Engineer: The target is a Rho GTPase-activating protein 32-like protein from Galliformes, possibly just one domain. Its site combines a helix rich in hydrophobic and basic residues with neighbouring helices and loops. The binder is a helical miniprotein of 88 residues.

Target sequence: MPPKELSRWWRGKHGFQVGFFPSECVELIKDKVPQSLIDSVPKPASKKQGKIITFLRSLVKARPKKAKQRETVKEGVFGCDLGEYLLHSGQDVPQVLKSCAEFIEQHGMVQGIYRLSGVASKIQKLRQEFESEQVPELTDVRDIHSVSSLCKMYFRELPSPLLSDHLYEKFSEAVSAATDEERLVRMQDVLQQLPPPHYRTLEYLMRHLACLAGSCSITNMHAKNLAIVWAPNLLRSSQSESACVSGGAAFMEVQTQSAVVEFILNHTDVLFSSKSASDVGDGAGNLGGMVDHHRS

Starting binder: SEEEEKKEKTKEYIDIIIAILENFWERIDEEEDEEEFINEYAARILAVLEQAEDEGLDELVENVYDAMAELVETGGSFEEILEALKKI

Modelled complex:
């Protein structure tokens, strides 16, 4: 049997069945192709879809090949499981997130934060510095968009997404509930199913993004904008990995991912910390003195 | 205010397209079947552009297709398309 026919057969049945058919059966199948198999052939791309395909091919063709990436040395920070990294480091949240968020909150209330891209060579240099024993000191405000890009890269490179992929359907269902009260209850329940390191890290990230959303008059990045930009870095549907996704289904997936992140971002005080909820006052002034009395 | 609403929707759609492109760019090196990966992401981008067209954002859709066509003709980089889209 030719490798092409075996490969196509194998790919089409990969999820549940294994094996070769006898040679006699292969010949019969060739002569009498069932209509159901014909209907399963992907439809030709539309004219507009063809333009987009040509564009994406052009990007791939112009990209530098990374042949040496075949044997990637395991790094201690990027690309490592979140729980394992935090256990080894003894940290509550990733150092990359903490350093980037603090720098951005102090210096990065700039237009388009997290939307605008940094410089690729600077991002890579920062990445290497975070992999070293010394945490880099982030001081140059000209690096602000490289720092924000690095922060997103950290989450994008996690082996398991921050919003665990096995919980994806539960996140989707929670945000789809009819009332805000029901959405809150269901979302809180799903969040409690996250591993503790994912929960702590998500809380830190969402509070950071909520802080930036509160400065949208300066940043021009509202909660919805931040959610759109961040969602692809935080959760993935296993459905999108399986194959031929219709255009309508693909759009719904994008909307679901950003809706989940936006909802969490808009309700951080309720979803994560009872301490902030118990201090129901308004504004930062009500919380300004709490740190001082815990020093001794 | 109808004009301000269209500007905000335009920004939202552009940000979605950029997010899809950034995800594509970060993941393409990990894929064994590049053609299927390209087809998947083309369908995602098309769905976003069709929704934008259905909401009456025809100028946005035309500008995105024009930017993509220019990149193909010039052989431009990933950074160049991102900058072009951000200017829409």
């Amino acid at each position: 049997m030719p490798p092409k026919e075996l490969s196509r057969w194998w790919r089409g049945k990969h999820g549940f069945q294994v094996g070769f058919f006898p040679s006699e059966c292969v010949e019969l199948i060739k002569d009498k192709v069932p209509q159901s198999l014909i209907d399963s052939v992907p439809k030709p791309a539309s004219k507009k879809q063809g333009k987009i395909i040509t564009f994406l091919r052009s990007l791939v063709k112009a990209r530098p090949k990374k042949a040496k990436q075949r044997e990637t040395v395991k790094e201690g920070v990027f690309g490592c499981d979140l729980g394992e990294y935090l256990l080894h480091s003894g940290q509550d949240v990733p150092q990359v997130l903490k350093s980037c968020a603090e720098f951005i909150e102090q210096h990065g209330m700039v237009q388009g934060i997290y939307r605008l891209s940094g410089v690729a060579s600077k991002i890579q240099k920062l990445r290497q510095e975070f992999e070293s024993e010394q945490v880099p000191e982030l001081t140059d405000v000209r690096d602000i968009h490289s720092v924000s890009s690095l922060c997103k890269m950290y989450f994008r490179e996690l082996p398991s997404p921050l919003l665990s992929d096995h919980l994806y359907e539960k996140f989707s269902e929670a945000v789809s509930a009819a009332t805000d009260e029901e959405r809150l209850v269901r979302m809180q329940d799903v969040l409690q199913q996250l591993p503790p390191p994912h929960y702590r890290t998500l809380e830190y990230l969402m509070r950071h993004l909520a802080c930036l959303a509160g400065s949208c008059s300066i940043t021009n990045m509202h909660a919805k904008n931040l959610a759109i930009v961040w969602a692809p870095n935080l959760l993935r549907s296993s459905q999108s990995e399986s194959a031929c996704v219709s255009g309508g289904a693909a759009f719904m997936e994008v909307q679901t991912q950003s809706a989940v992140v936006e909802f969490i971002l808009n309700h951080t005080d309720v979803l994560f910390s009872s301490k902030s909820a118990s201090d129901v006052g308004d504004g930062a002034g009500n919380l300004g003195g709490m740190v001082d009395h815990h020093r001794s | 205010s109808e004009e301000e609403e269209k500007k905000e929707k335009t920004k939202e759609y552009i940000d979605i397209i950029i997010a899809i492109l950034e995800n594509f760019w970060e993941r393409i090196d990990e894929e064994e079947d590049e053609e299927e990966f390209i087809n998947e992401y083309a369908a995602r981008i098309l769905a976003v552009l069709e929704q934008a067209e259905d909401e009456g954002l025809d100028e946005l859709v035309e500008n995105v297709y024009d930017a993509m066509a220019e990149l193909v003709e010039t052989g431009g980089s990933f950074e160049e398309i991102l900058e072009a889209l951000k200017k829409i």

Analyst: The structures and all effects on binding come from computational prediction, not measurement. Each trial makes swaps in the binder and is compared with the parent, the best design so far.

Engineer: What does Glu26 to Asp, in helix 1, do?

Analyst: It gives a predicted gain and is kept. Both acids form a salt bridge with target Arg156, but Glu26 also lies near target Glu157. The shorter side chain probably keeps the attraction while easing that repulsion.

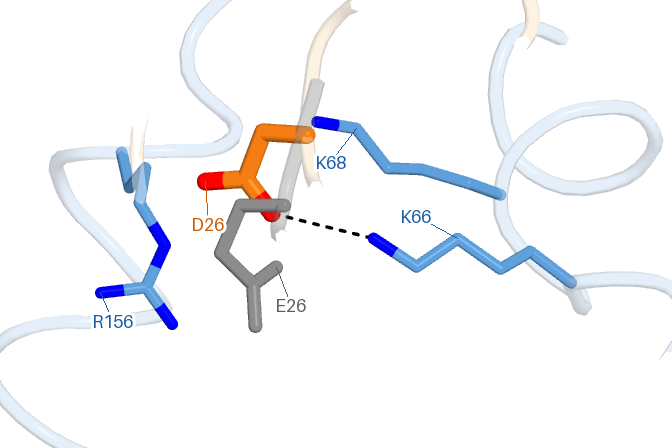
Glu26 to Asp beside target Lys66, Lys68 and Arg156, with the old side chain gray, the new one orange and target residues blue. Dashes in these pictures mark polar contacts in a single prediction; the description keeps to bonds found in a majority of the models.

Engineer: How about Glu8 to Phe and Glu22 to Pro in helix 1, with Tyr65 to Arg in helix 3?

Analyst: A predicted loss, so the parent stays. Position 8 loses its hydrogen bond to target Asn225, and Pro22 meets target Arg115 instead of grazing Arg156. Tyr65 rests against target Lys48, Lys51 and Ile52, whereas Arg65 only brushes Lys48. The binder also shifts. Proline may strain the helix and the lysines may repel arginine, but these effects cannot be separated.

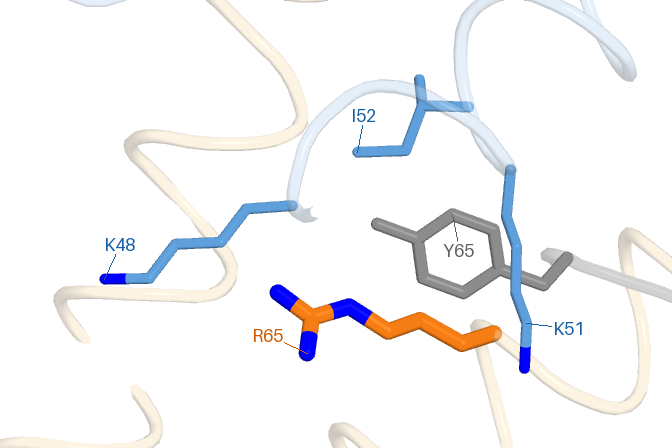
Tyr65 to Arg with target Lys48, Lys51 and Ile52.

Engineer: And Asp29 to Lys in helix 1, Glu31 to Gln in a loop, and Lys86 to Glu in helix 4?

Analyst: Together they bring a predicted gain, and all carry forward. Position 29 trades a salt bridge with target Arg63 for contact with target Lys68, while position 31 has no lasting contact either way. Glu86 stays against target Leu116 and hydrogen-bonds to both the backbone and side chain of Ser117. An acid may suit this loop, which carries target Arg115, though no swap earns the credit alone.

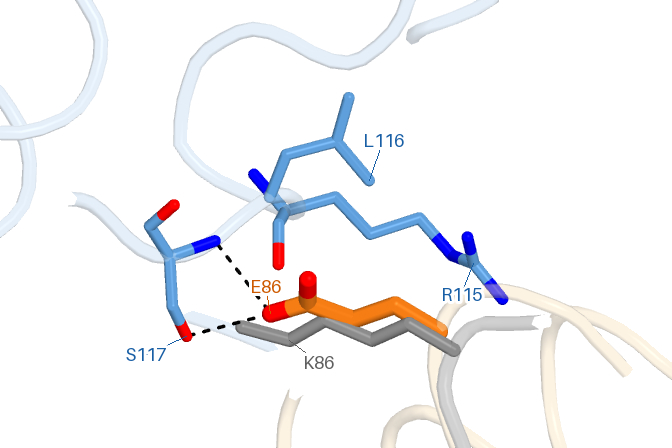
Lys86 to Glu with target Arg115, Leu116 and Ser117.

Engineer: What happens with Tyr65 to Trp?

Analyst: Predicted binding is about level, and Tyr65 stays. The larger ring covers the same target residues, Lys48, Lys51 and Ile52. Binder Leu46 also reaches target Lys48, without evident benefit.

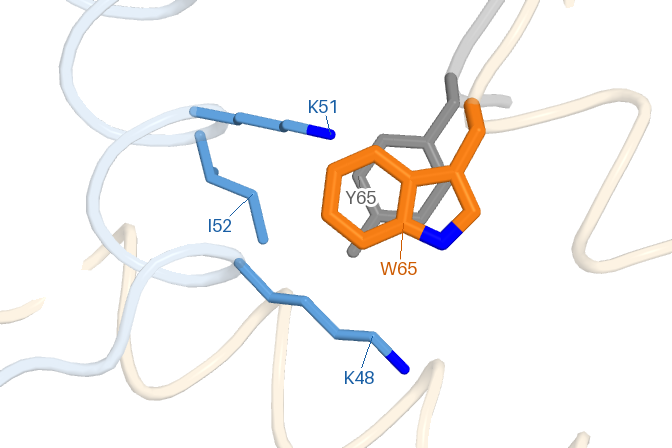
Tyr65 to Trp with target Lys48, Lys51 and Ile52.

Engineer: Suppose Tyr65 to Trp comes with Leu71 to Ile, also in helix 3, and Glu86 to Tyr.

Analyst: That set is a predicted loss and is dropped. Trp65 keeps the ring's contacts, while Ile71 holds target Phe55 but loses Leu59. Tyr86 lies against target Arg115 and Leu116 without the hydrogen bonds to Ser117, and binder Glu53 loses its salt bridge to target Lys48. Since Trp65 alone is neutral, suspicion falls on the other swaps or the combination.

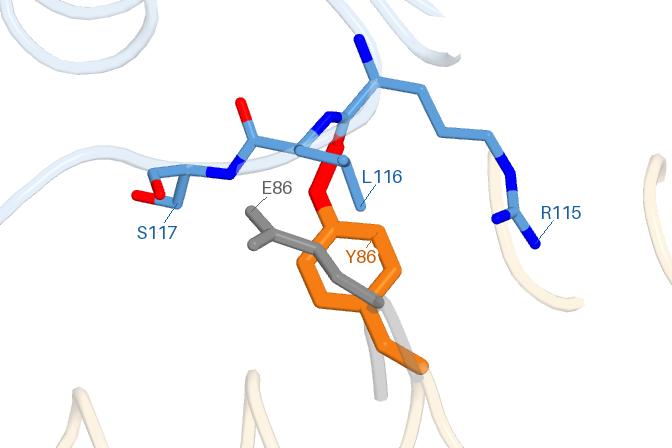
Glu86 to Tyr with target Arg115, Leu116 and Ser117.

Engineer: What of Phe24 to Ile, in helix 1?

Analyst: The result is a predicted loss. Phenylalanine spans target Leu56 and Val60, but isoleucine reaches only Leu56. The binder moves, and its Glu8 and Lys11 lose hydrogen bonds to the target. The ring's reach may help seat the whole helix, and Phe24 remains.

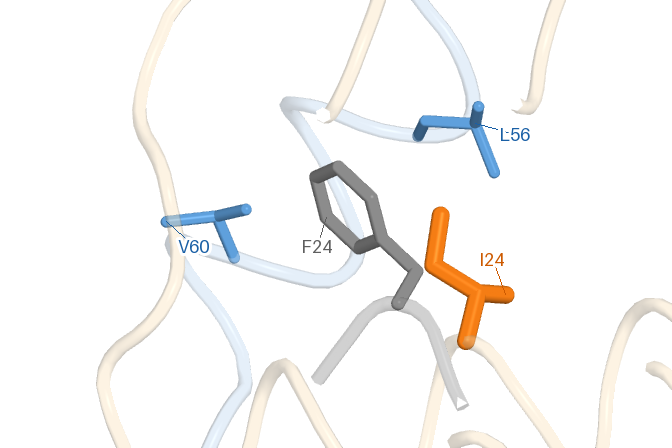
Phe24 to Ile with target Leu56 and Val60.

Engineer: And Lys29 to Tyr?

Analyst: A predicted loss, so Lys29 stays. Tyrosine leans on target Arg63 instead of Lys68, and the binder settles differently. New contacts form, but binder Glu8 and Lys11 again lose their hydrogen bonds, which may outweigh them.

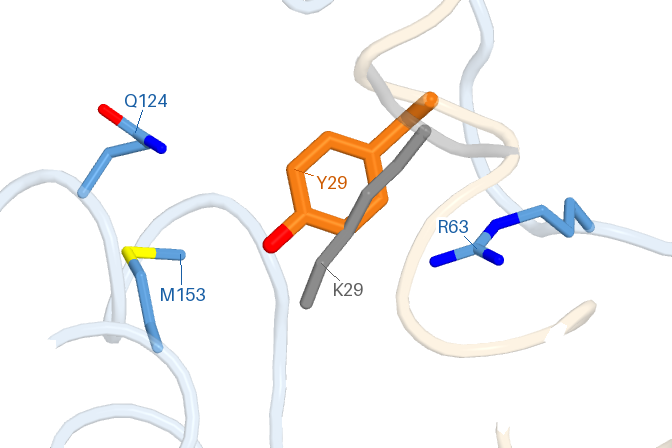
Lys29 to Tyr near target Arg63, Gln124 and Met153, with the old binder overlaid on the new pose.

Engineer: How does Leu71 to Met fare?

Analyst: The prediction hardly moves, and Leu71 is retained. Methionine keeps target Phe55 but lets go of Leu59, suggesting that this position's contact with Leu59 is dispensable.

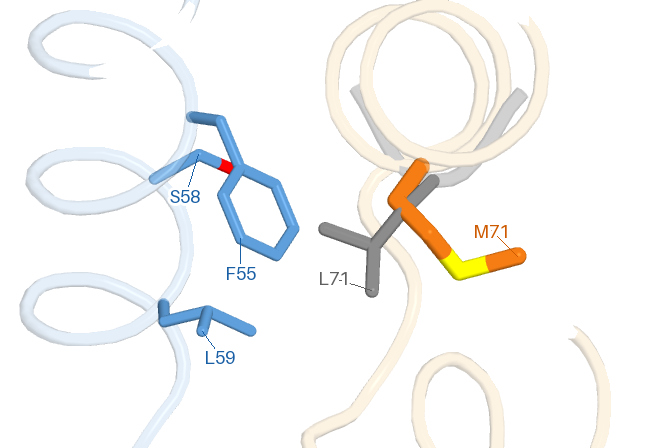
Leu71 to Met with target Phe55, Ser58 and Leu59.

Engineer: What about Arg44 to Ala, in helix 2?

Analyst: A large predicted gain makes this the new parent. Arginine forms a salt bridge with target Glu253, whereas alanine sits against target Ala250 and Phe251. Elsewhere, binder Ala19 meets target Val254, and binder Lys11 and Asn23 gain hydrogen bonds to target Asn225 and Gln257, respectively. Some other contacts go, but a small side chain plausibly lets the surfaces fit better, which can be worth more than a salt bridge.

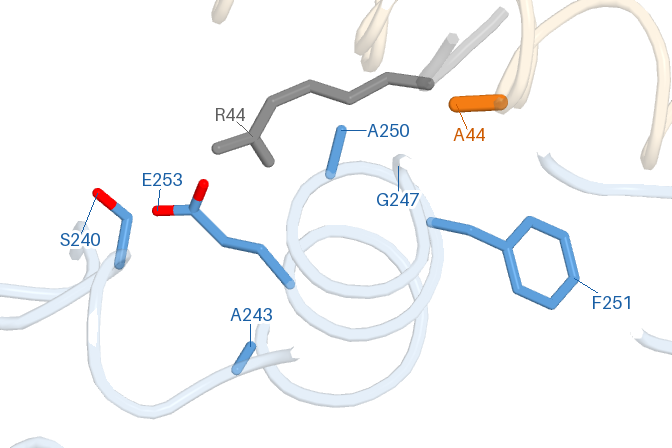
Arg44 to Ala with target residues including Ala250, Phe251 and Glu253.

Engineer: And next door, Ile45 to Tyr?

Analyst: It produces a predicted loss and is set aside. Both side chains touch target Ile52, but binder Tyr65 loses contact with target Lys51. Crowding by the ring is possible, though the contacts give no clear explanation.

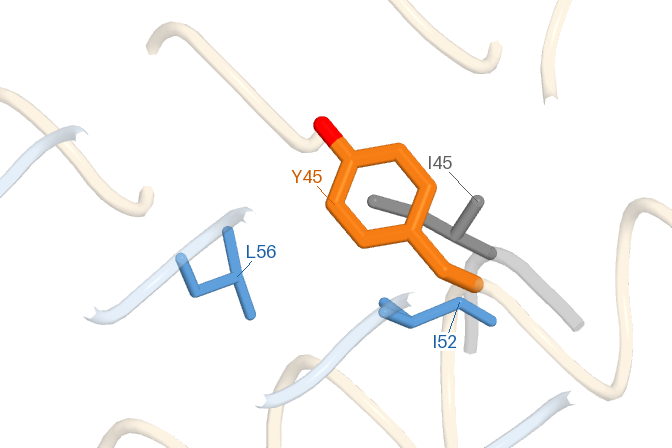
Ile45 to Tyr with target Ile52 and Leu56.

Engineer: Take Glu8 to Ser, Ala42 to Ile in helix 2, and Ser77 to Met in a loop.

Analyst: The predicted loss is large, and none is kept. Ser8 lacks the hydrogen bond to target Asn225, and Met77 gives up a faint contact with target Leu59. Ile42 adds target Gln49 to Ile52 and Ile53, while binder Ile38 loses Ile53. The bonds from binder Lys11 to target Asn225 and binder Asn23 to target Gln257 also go. Added bulk and lost hydrogen bonds could both contribute.

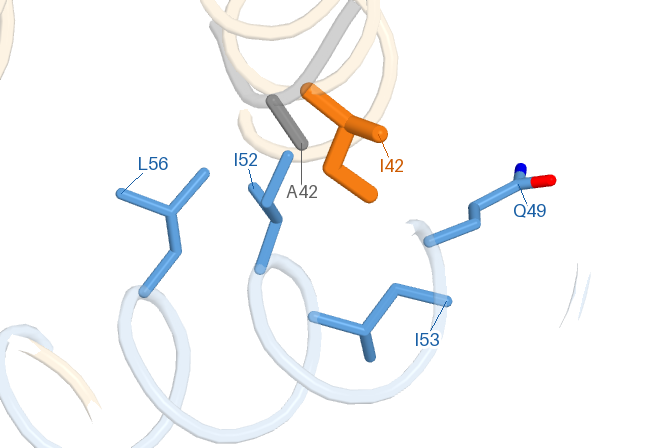
Ala42 to Ile near target Gln49, Ile52, Ile53 and Leu56, with the old binder overlaid on the new pose.

Engineer: What does Asn39 to Phe do in helix 2?

Analyst: It leaves predicted binding essentially unchanged, so the parent stands. Asparagine skims target Gln49 and Ile53, and phenylalanine rests more fully on Ile53. Binder Lys11 loses its bond to target Asn225, perhaps offsetting that.

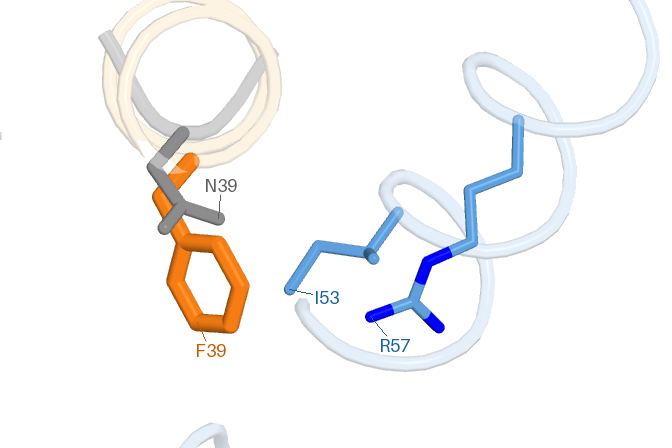
Asn39 to Phe with target Ile53 and Arg57.

Engineer: And Tyr65 to Phe?

Analyst: No real change is predicted, and tyrosine stays. Contacts with target Lys48, Lys51 and Ile52 persist without the hydroxyl. As with tryptophan, an aromatic face seems enough, probably because it can lie along the lysines' hydrocarbon stems.

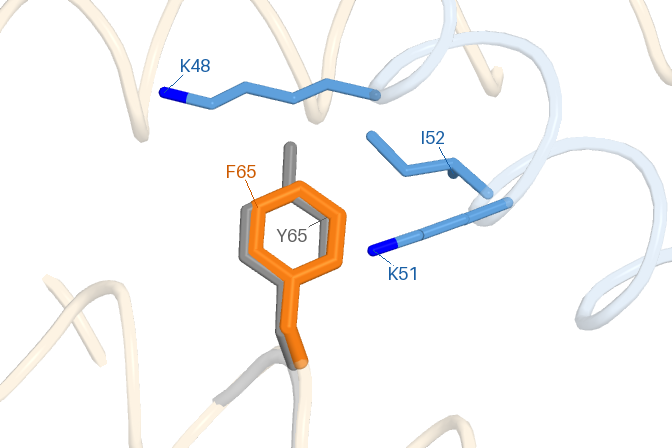
Tyr65 to Phe with target Lys48, Lys51 and Ile52.

Engineer: How about Glu50 to Leu, in helix 2?

Analyst: That is a predicted loss, leaving Glu50 in place. Neither residue has a persistent target contact. Binder Ala44 slips off target Ala250, but the contacts do not show why.

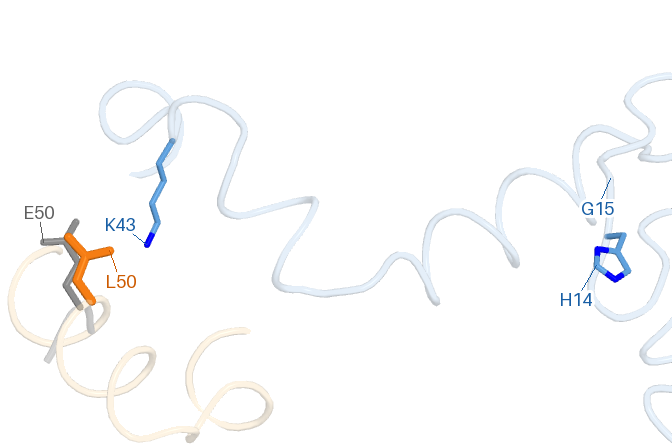
Glu50 to Leu with target His14, Gly15 and Lys43.

Engineer: And Asp26 to Phe?

Analyst: It brings a predicted loss and is discarded. The ring still touches target Arg156 but cannot form the salt bridge, and binder Ala44 loses target Ala250 and Phe251. Taken with the glutamate result, this suggests that both negative charge and short reach matter here.

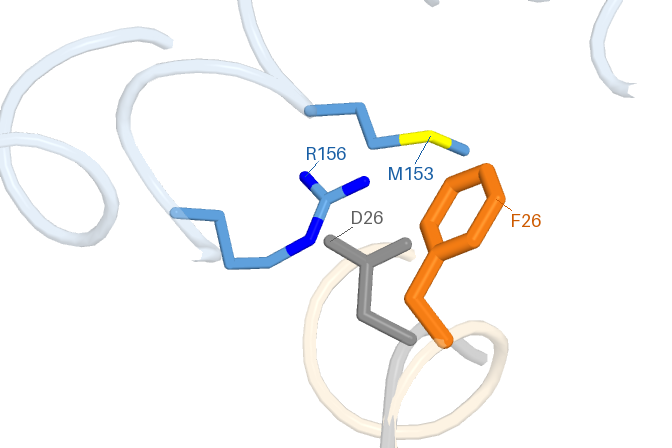
Asp26 to Phe near target Met153 and Arg156, with the old binder overlaid on the new pose.

Engineer: Which design is best overall?

Analyst: The one carrying Glu26 to Asp, Asp29 to Lys, Glu31 to Gln, Arg44 to Ala and Lys86 to Glu. It shows a large predicted gain over the start, and its interface is modelled with confidence.

Final binder: SEEEEKKEKTKEYIDIIIAILENFWDRIKEQEDEEEFINEYAAAILAVLEQAEDEGLDELVENVYDAMAELVETGGSFEEILEALEKI

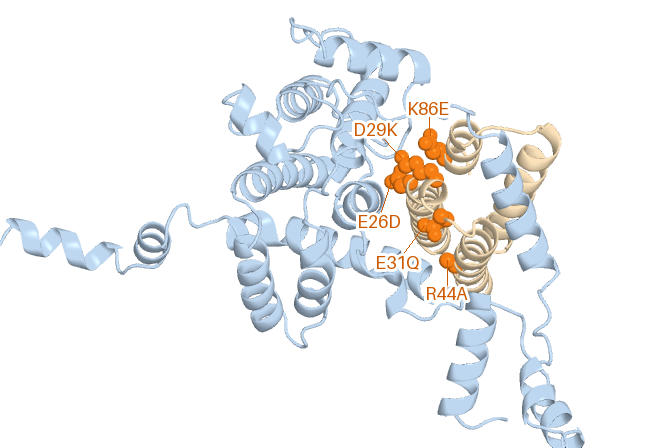
The final complex, with the target pale blue, the binder pale orange and side chains that differ from the start as orange spheres.

Engineer: So what does this target want from a binder?

Analyst: The predictions favor a hydrophobic face against target Ile52, Phe55, Leu56, Leu59 and Val60. Binder Phe24, Ile45 and an aromatic ring at 65 help supply it, along with leucine or methionine at 71 and the unvaried Trp25, Ile38 and Met68. They also favor a small residue at 44 against target Ala250 and Phe251, and a short acid at 26 for target Arg156. Glutamates at 8 and 86, bonding to target Asn225 and Ser117, look useful, though they change only in combined trials.

The predictions argue against arginine at binder position 44, isoleucine at 24, leucine at 50, and the aromatic rings tried at 26, 29 and 45. Every trial that shifts the binder's pose is a predicted loss, so they also favor keeping helix 1 seated, with its hydrogen bonds intact.